# Shaping a minibinder against a VOC domain-containing protein

A tryptophan on a loop is the landmark of this site on a VOC domain-containing protein from Propionibacteriales. Beside it lie β-strands bearing aromatic and aliphatic side chains, with charged residues around them. The binder is a helical miniprotein of 93 residues.

Target sequence: MISAAPIRFTANIDEMRRFLELLGFEAHIVSERKSPPNLTWVEMRGDVSIIGLHGADREESYVMFDTDEPLEALQARLQEAGFNDARITDEAWGRMLEVTDPQGESVQVNERMKDTYGYRVVD

Starting binder: SVAGYLAFQFGVMLYNIYRRLRQKHPRIPASLIEDLLEALQDWFEENVEDLIEEFDTPQEIIEYLRKVPKKAVRRFVRRWKEENGLSDDDDDN

Computed backbone of the complex, before any changes:
């Protein structure tokens, strides 16, 4: 399964949150920090999708991809189709495939986390 | 501008780290994660002009910028687990 989620960087995170709530989204995760703007986040959930809000000094959008497919299979399929720079890296946020799209823009596809990692504490 | 572009790209990195840590380590207080991200942002702001002078292309700078949080996040998670008496059966590095 492949999913795409926009991240909207905005100077007015509270106003954008209210607007998305009017469209039918609900805030799911809200950062505790309110300042400076570039350290504030809201994850907005709709019926079948999410939109990330990130505080910034201007308006800009990014599309984040997540996949359940093994990244190695995706890499091979992209390379067979001529996207030779498709590469897998292990970043601070997990494994990621990065590739250049036909218009020269970088596309990042994250390996979707299925379960909570790190530790098991049953209480 | 180049600095503006790098700030945007680093912002994407910080958001990815925030989301991953909140999902993978739900017992870590969000405020501690946000303190880590503030330290990374402060470091970026203090160094971005020097990085622009040191490297030939923005892509080279982005690749360097990815390495710094990787070490910091690993150390942060490891330290938090040690202070809280937790062990990790799976590698989360």

Every structure and outcome here is a computer's prediction, and none comes from a measurement.

The binder's first helix lies against that tryptophan, the target's Trp93, and against Phe9, Trp41, Tyr62 and Met64 on the strands. Its second helix meets the target's loop around Arg33, and its third reaches toward Arg87 and Glu98. Each candidate is made from the baseline, the best design so far, and compared with it. Swaps always refer to binder positions.

## Around the target's Trp41 and the interface rim

The first candidate, A30G, removes the methyl group of Ala30, a second-helix residue with no consistent contact with the target. The calculation has no preference between the two. Gly30 only grazes the target's Glu32, and although glycine tends to destabilize helices, no cost shows here. Alanine stays.

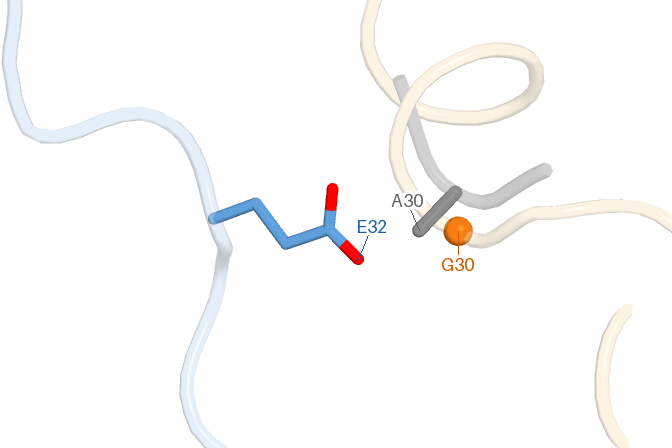
The A30G swap beside the target's Glu32, with the old side chain in gray, the new one in orange and target residues in blue. In every panel, a dashed line is a polar contact in that particular model; the description keeps to bonds found in a majority of the models.

Y15F takes the hydroxyl off Tyr15, which sits in the first helix against the target's Ile7, Trp41 and Met64. This candidate scores level with the baseline. Phe15 keeps Ile7 and Met64 and trades Trp41 for Gly52. Either ring can cover this greasy patch, so the hydroxyl seems dispensable, but the swap is not kept.

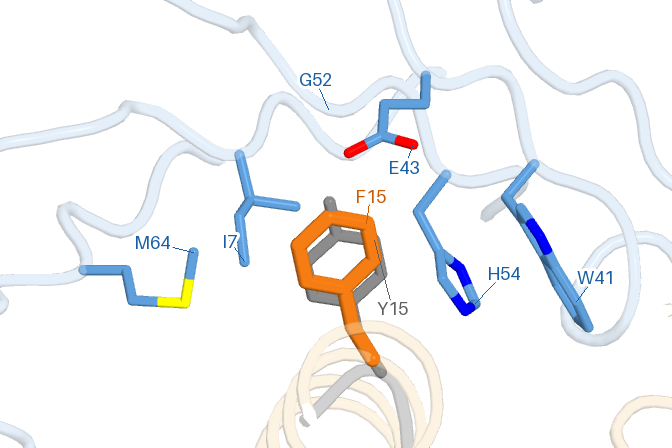
Y15F among the target's Ile7, Trp41, Gly52 and Met64.

Farther along the helix, R22K replaces an arginine that just brushes the target's Ile29. The modelled interaction is essentially unchanged. Lys22 keeps the positive charge but finds no lasting partner, which suggests that the light touch contributes little. The baseline retains Arg22.

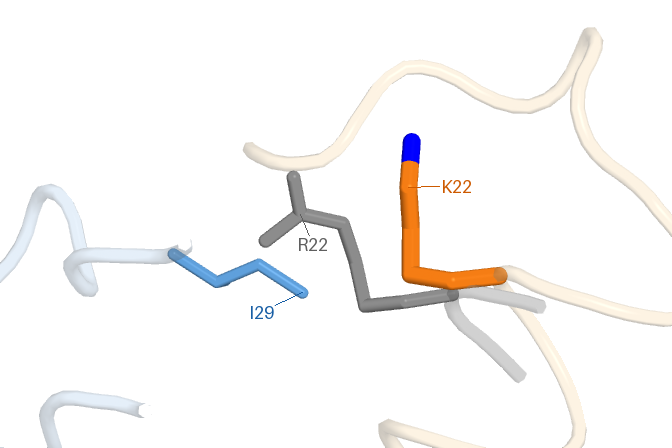
R22K near the target's Ile29.

The binder's Tyr18 rests against the target's Ile29 and Trp41, and Y18F removes its hydroxyl. The swap is expected neither to help nor to hurt. Phe18 loses Ile29 and only skims Trp41, so the thinner contacts do not account for the even result. Tyrosine remains.

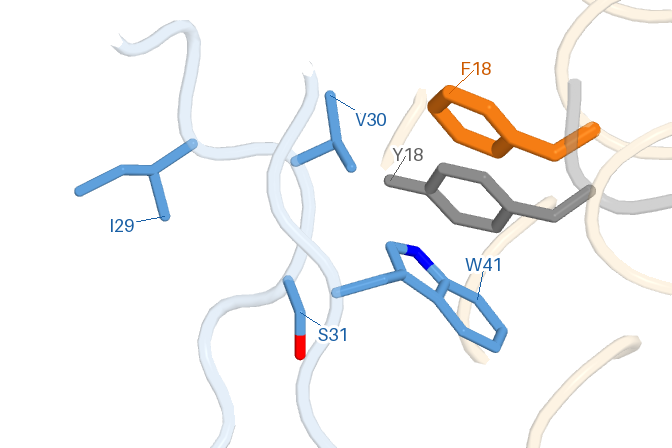
Y18F with the target's Ile29, Val30, Ser31 and Trp41.

P26A changes a proline in the loop after the first helix, where it lightly meets the target's Thr116. The candidate scores about the same as the baseline. Ala26 settles against Tyr117, and the binder's Lys81, Leu86 and Asp89 reach the target's tail, while its Glu34 loses a backbone hydrogen bond to Glu32. These peripheral changes bring no net gain, and proline stays.

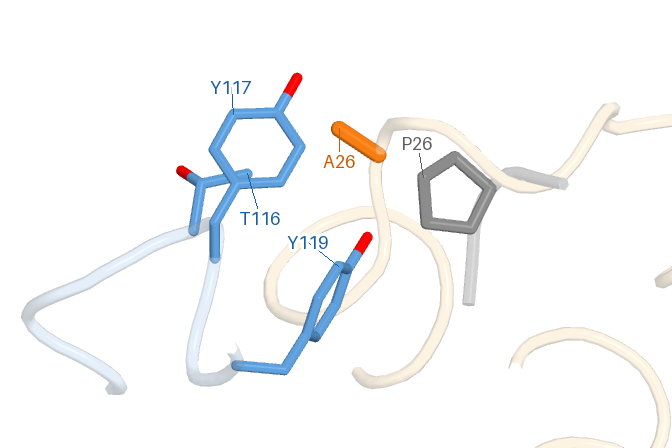
P26A beside the target's Thr116, Tyr117 and Tyr119.

## The target's Phe9 and Glu98

Near the start of the first helix, Phe8 lies against the target's Phe9, Glu60 and Tyr62. F8I exchanges its flat ring for a smaller, branched side chain. The calculation favors the swap, and this candidate becomes the baseline. Ile8 keeps Phe9 and Glu60 but gives up Tyr62, while the binder's Tyr18 picks up Val30. A less bulky residue may let the helix seat more comfortably, though the contacts alone do not explain the gain.

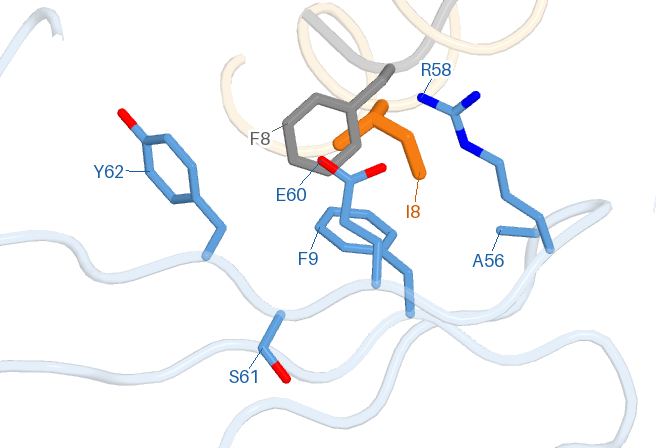
F8I among the target's Phe9, Arg58, Glu60 and Tyr62.

R66H moves to the third helix. There the binder's Arg66 forms a salt bridge with the target's Glu98 and leans on Glu91, despite the like charge of Arg87 nearby. The candidate scores below the baseline and is dropped. His66 makes only glancing contact with Glu91 and Trp93, and the binder sits differently, with Asn16 leaving Trp93 and Ile17 leaving Ala92. Histidine is shorter and mostly uncharged, so losing the salt bridge plausibly loosens this side of the interface.

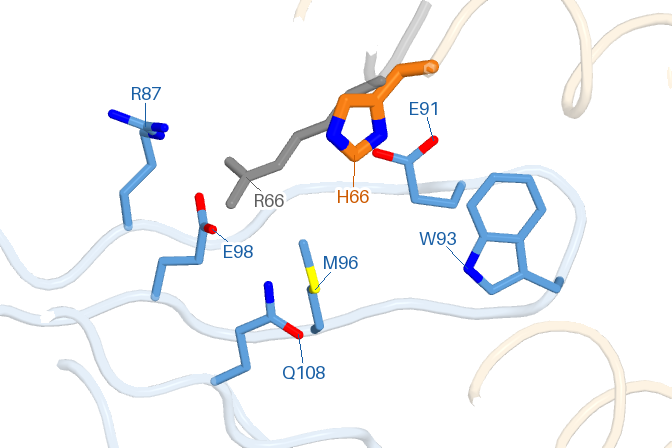
R66H with the target's Arg87, Glu91, Trp93 and Glu98.

## The first helix along Met113, Asp66 and Trp93

The binder's Gln23 touches the target's Met113 and hydrogen-bonds to its backbone. Q23E puts an acid of similar shape in its place. The modelled interaction holds steady. Glu23 preserves both the contact and the hydrogen bond, so the added charge appears to matter little. Glutamine is retained.

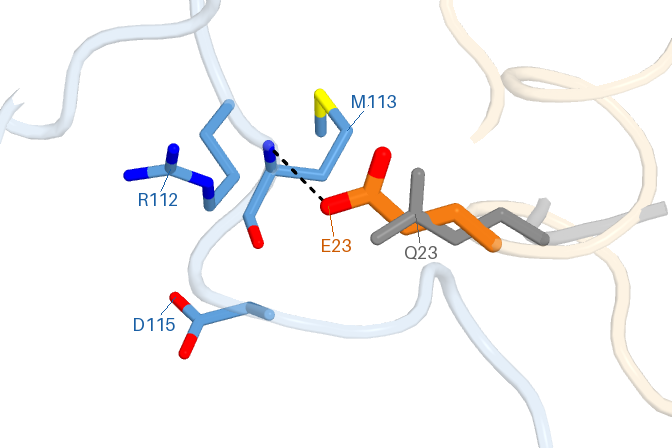
Q23E next to the target's Arg112, Met113 and Asp115.

The next candidate combines R19A and R27S. Arg19 lies across the target's Met64 and forms a salt bridge with Asp66, whereas Arg27, in a loop, has no regular partner. Together the swaps are expected to hurt, and neither is kept. Ala19 no longer reaches the target, Ser27 merely brushes Tyr119, and hydrogen bonds from the binder's Tyr15 and Gln23 disappear. The lost salt bridge is the likeliest cause, but the two swaps are not tested separately.

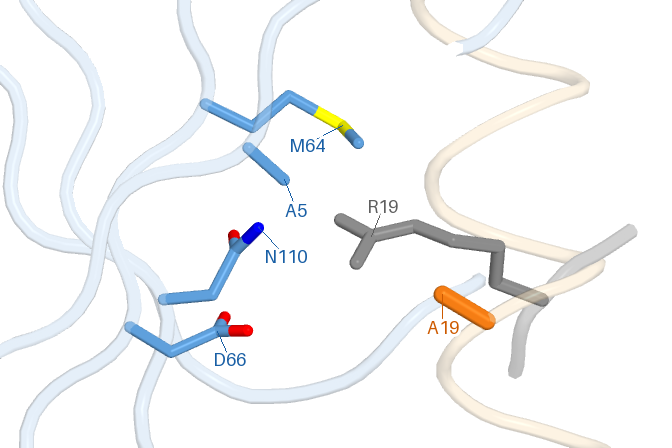
R19A with the target's Ala5, Met64, Asp66 and Asn110.

M13S shrinks a methionine that rests on the target's Trp93. The calculation rates this candidate about equal to the baseline. Ser13 still touches the tryptophan, as do neighboring binder residues, which may be why a long hydrophobic chain seems optional here. Met13 stays.

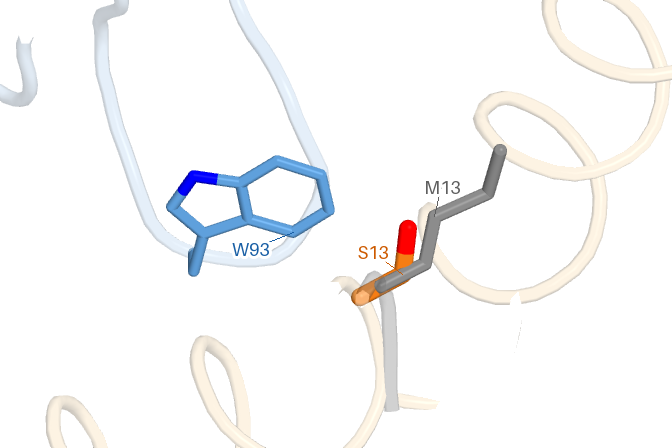
M13S against the target's Trp93.

## The binder's ends and second helix

Ser87 lies in the binder's C-terminal tail, without any stable contact with the target. With S87H, predicted binding stays where it was. His87 finds no partner either, so the swap has little to act on and is left behind.

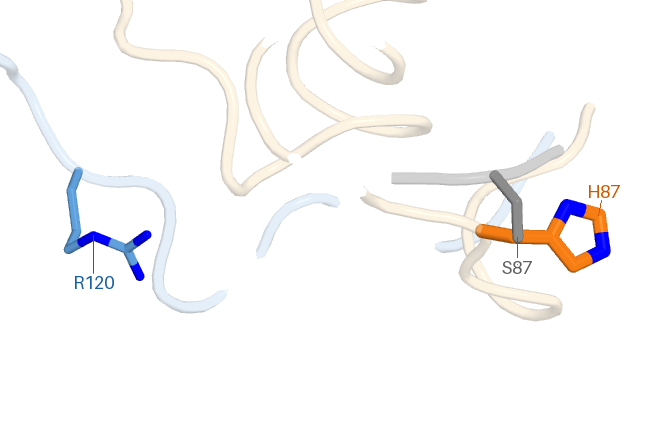
S87H near the target's Arg120.

At the other end of the chain, Y5W enlarges a tyrosine that skims the target's Arg58. The swap makes no appreciable difference in the calculation. Tryptophan can stack well against arginine, but Trp5 touches it just as lightly, so the extra ring area apparently goes unused. The baseline keeps Tyr5.

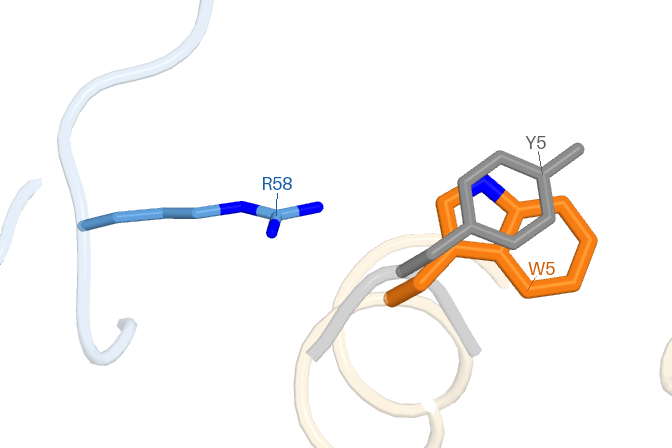
Y5W beside the target's Arg58.

E34K reverses the charge of the second helix's Glu34, which lies against the target's Ser31 and not far from Glu32. This candidate scores on a par with the baseline. Lys34 keeps the Ser31 contact and forms no salt bridge with Glu32, a reminder that a nearby opposite charge does not guarantee a pairing. Glutamate remains.

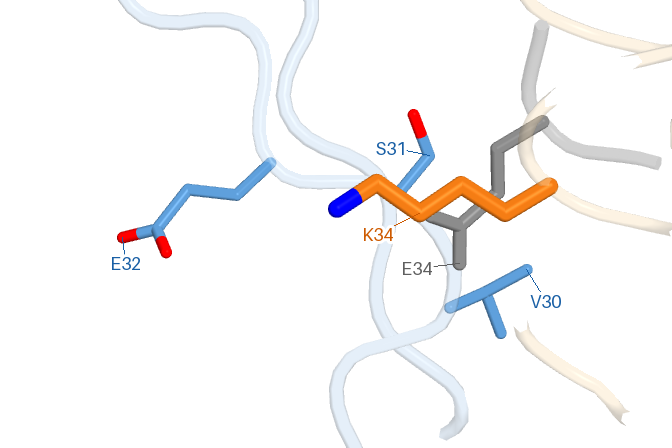
E34K with the target's Val30, Ser31 and Glu32.

## Either side of the target's Trp93

N16H and R66E come together in one candidate. The binder's Asn16 touches the target's Trp93 and hydrogen-bonds to Asn110, while Arg66 pairs with Glu98. The modelled interaction gets much weaker, and both swaps are discarded.

His16 keeps the bond to Asn110 and meets Met64 instead of Trp93. Glu66 now faces the like charge of Glu98, and the binder is displaced, with Met13 losing Trp93 and Ile17 losing Ala92. Turning attraction into repulsion would fit the earlier result with R66H, although His16 may share the blame.

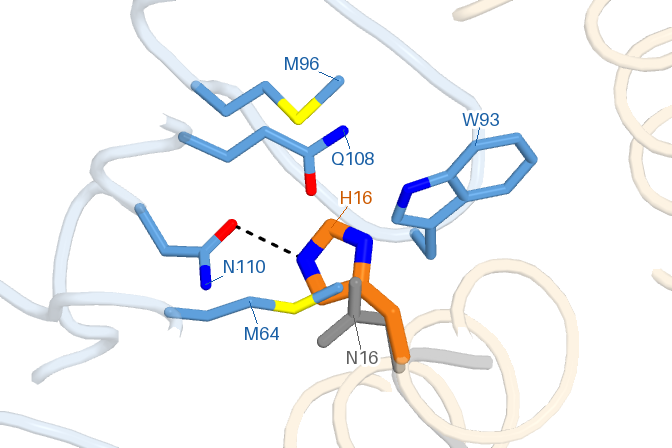
N16H among the target's Met64, Trp93, Gln108 and Asn110.

## The pocket around Phe9, His54 and Glu60

Gly11, in the first helix, has no side chain and only grazes the target's Phe9 and His54. G11Q gives it a long, polar one. This candidate is expected to be a stronger binder and takes over as the baseline. Gln11 fits against Phe9 and His54 and hydrogen-bonds to Arg58. It probably fills space that glycine left empty, with its amide suited to the polar rim, and glutamine is also the better helix former.

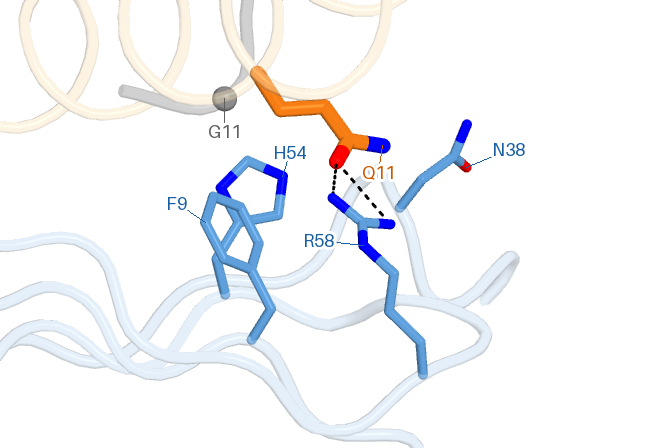
G11Q with the target's Phe9, Asn38, His54 and Arg58.

The following candidate pairs I8K with Y64E. In the current baseline Ile8 rests against the target's Arg58, and Tyr64, on the third helix, makes no sustained contact. The pair scores above the baseline, so both swaps are carried forward. Lys8 lies along Glu60 and Tyr62 and forms a salt bridge with Glu60, while Glu64 stays clear of the target.

Lysine seems well matched to this spot, offering a hydrocarbon stem for the ring and a charged tip for the acid. That makes it the likelier contributor, but an indirect effect of Glu64 cannot be excluded.

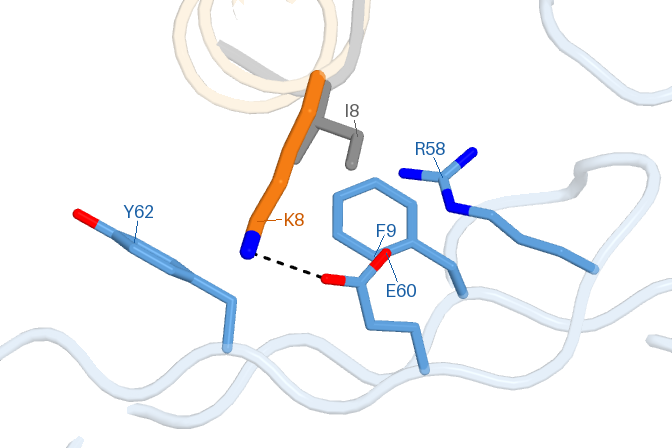
I8K among the target's Phe9, Arg58, Glu60 and Tyr62.

## The middle of the first helix

Y18R replaces the ring of the binder's Tyr18, which now lies against the target's Ile29, Ser31 and Trp41, with a flexible, charged chain. The swap is disfavored by the calculation and is not kept. Arg18 holds only Trp41, and the binder's Arg20, Gln23 and Lys24 also lose interactions. Phenylalanine was tolerated on an earlier baseline despite sparse contacts, so the trouble may lie in bringing a charge to a largely nonpolar patch.

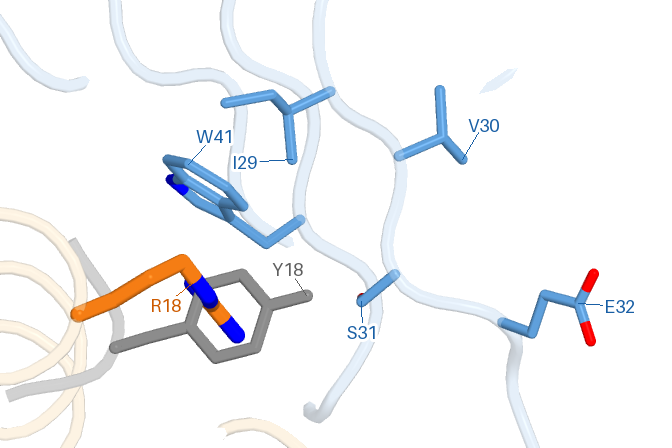
Y18R with the target's Ile29, Ser31, Glu32 and Trp41.

N16L trades the binder's Asn16, now between the target's Met64 and Trp93, for a nonpolar residue of similar size. The calculation finds little to choose between them. Leu16 touches the same partners, while the binder's Arg20 loses its hydrogen bond to the Trp93 backbone. The position seems to accept either polarity at this size, and asparagine stays.

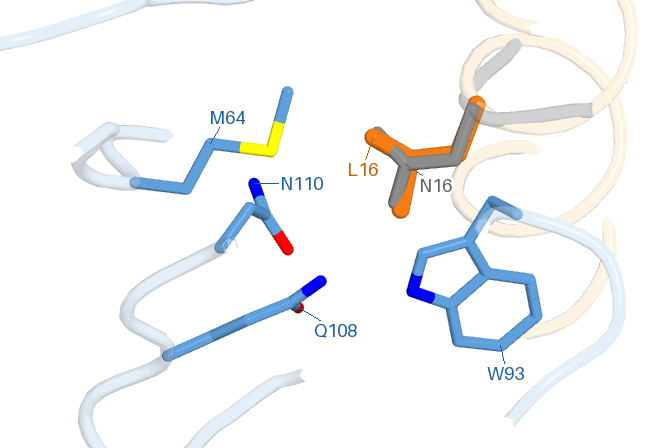
N16L among the target's Met64, Trp93, Gln108 and Asn110.

## What the predictions favor at this site

The best design overall is the candidate made with I8K and Y64E, which differs from the start by F8K, G11Q and Y64E. It scores far above the starting binder, and its interface is predicted with confidence.

Final binder: SVAGYLAKQFQVMLYNIYRRLRQKHPRIPASLIEDLLEALQDWFEENVEDLIEEFDTPQEIIEELRKVPKKAVRRFVRRWKEENGLSDDDDDN

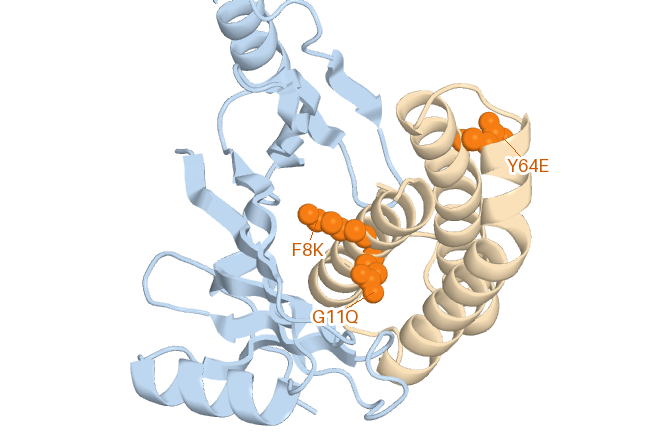
The whole final complex, with the target in pale blue, the binder in pale orange and the side chains that differ from the start as orange spheres.

The predictions favor a first helix that fills the pocket by the target's Phe9 and His54, with glutamine at binder position 11 reaching Arg58. At position 8, isoleucine is preferred to phenylalanine, and lysine paired with the target's Glu60 looks better still, though it is only tested alongside Y64E. Binder positions 15 and 18 suit aromatic rings near the target's Trp41, with the hydroxyl optional in each.

The binder's Met13, Asn16, Ile17 and Arg20 surround the target's Trp93, with some freedom at positions 13 and 16. The calculation favors keeping the binder's Arg66 opposite Glu98 and, less certainly, its Arg19 opposite Asp66. Breaking those salt bridges, facing Glu98 with an acid and putting arginine at position 18 are the changes to avoid. The swaps tried at peripheral binder positions 5, 22, 23, 26, 30, 34 and 87 leave predicted binding about the same.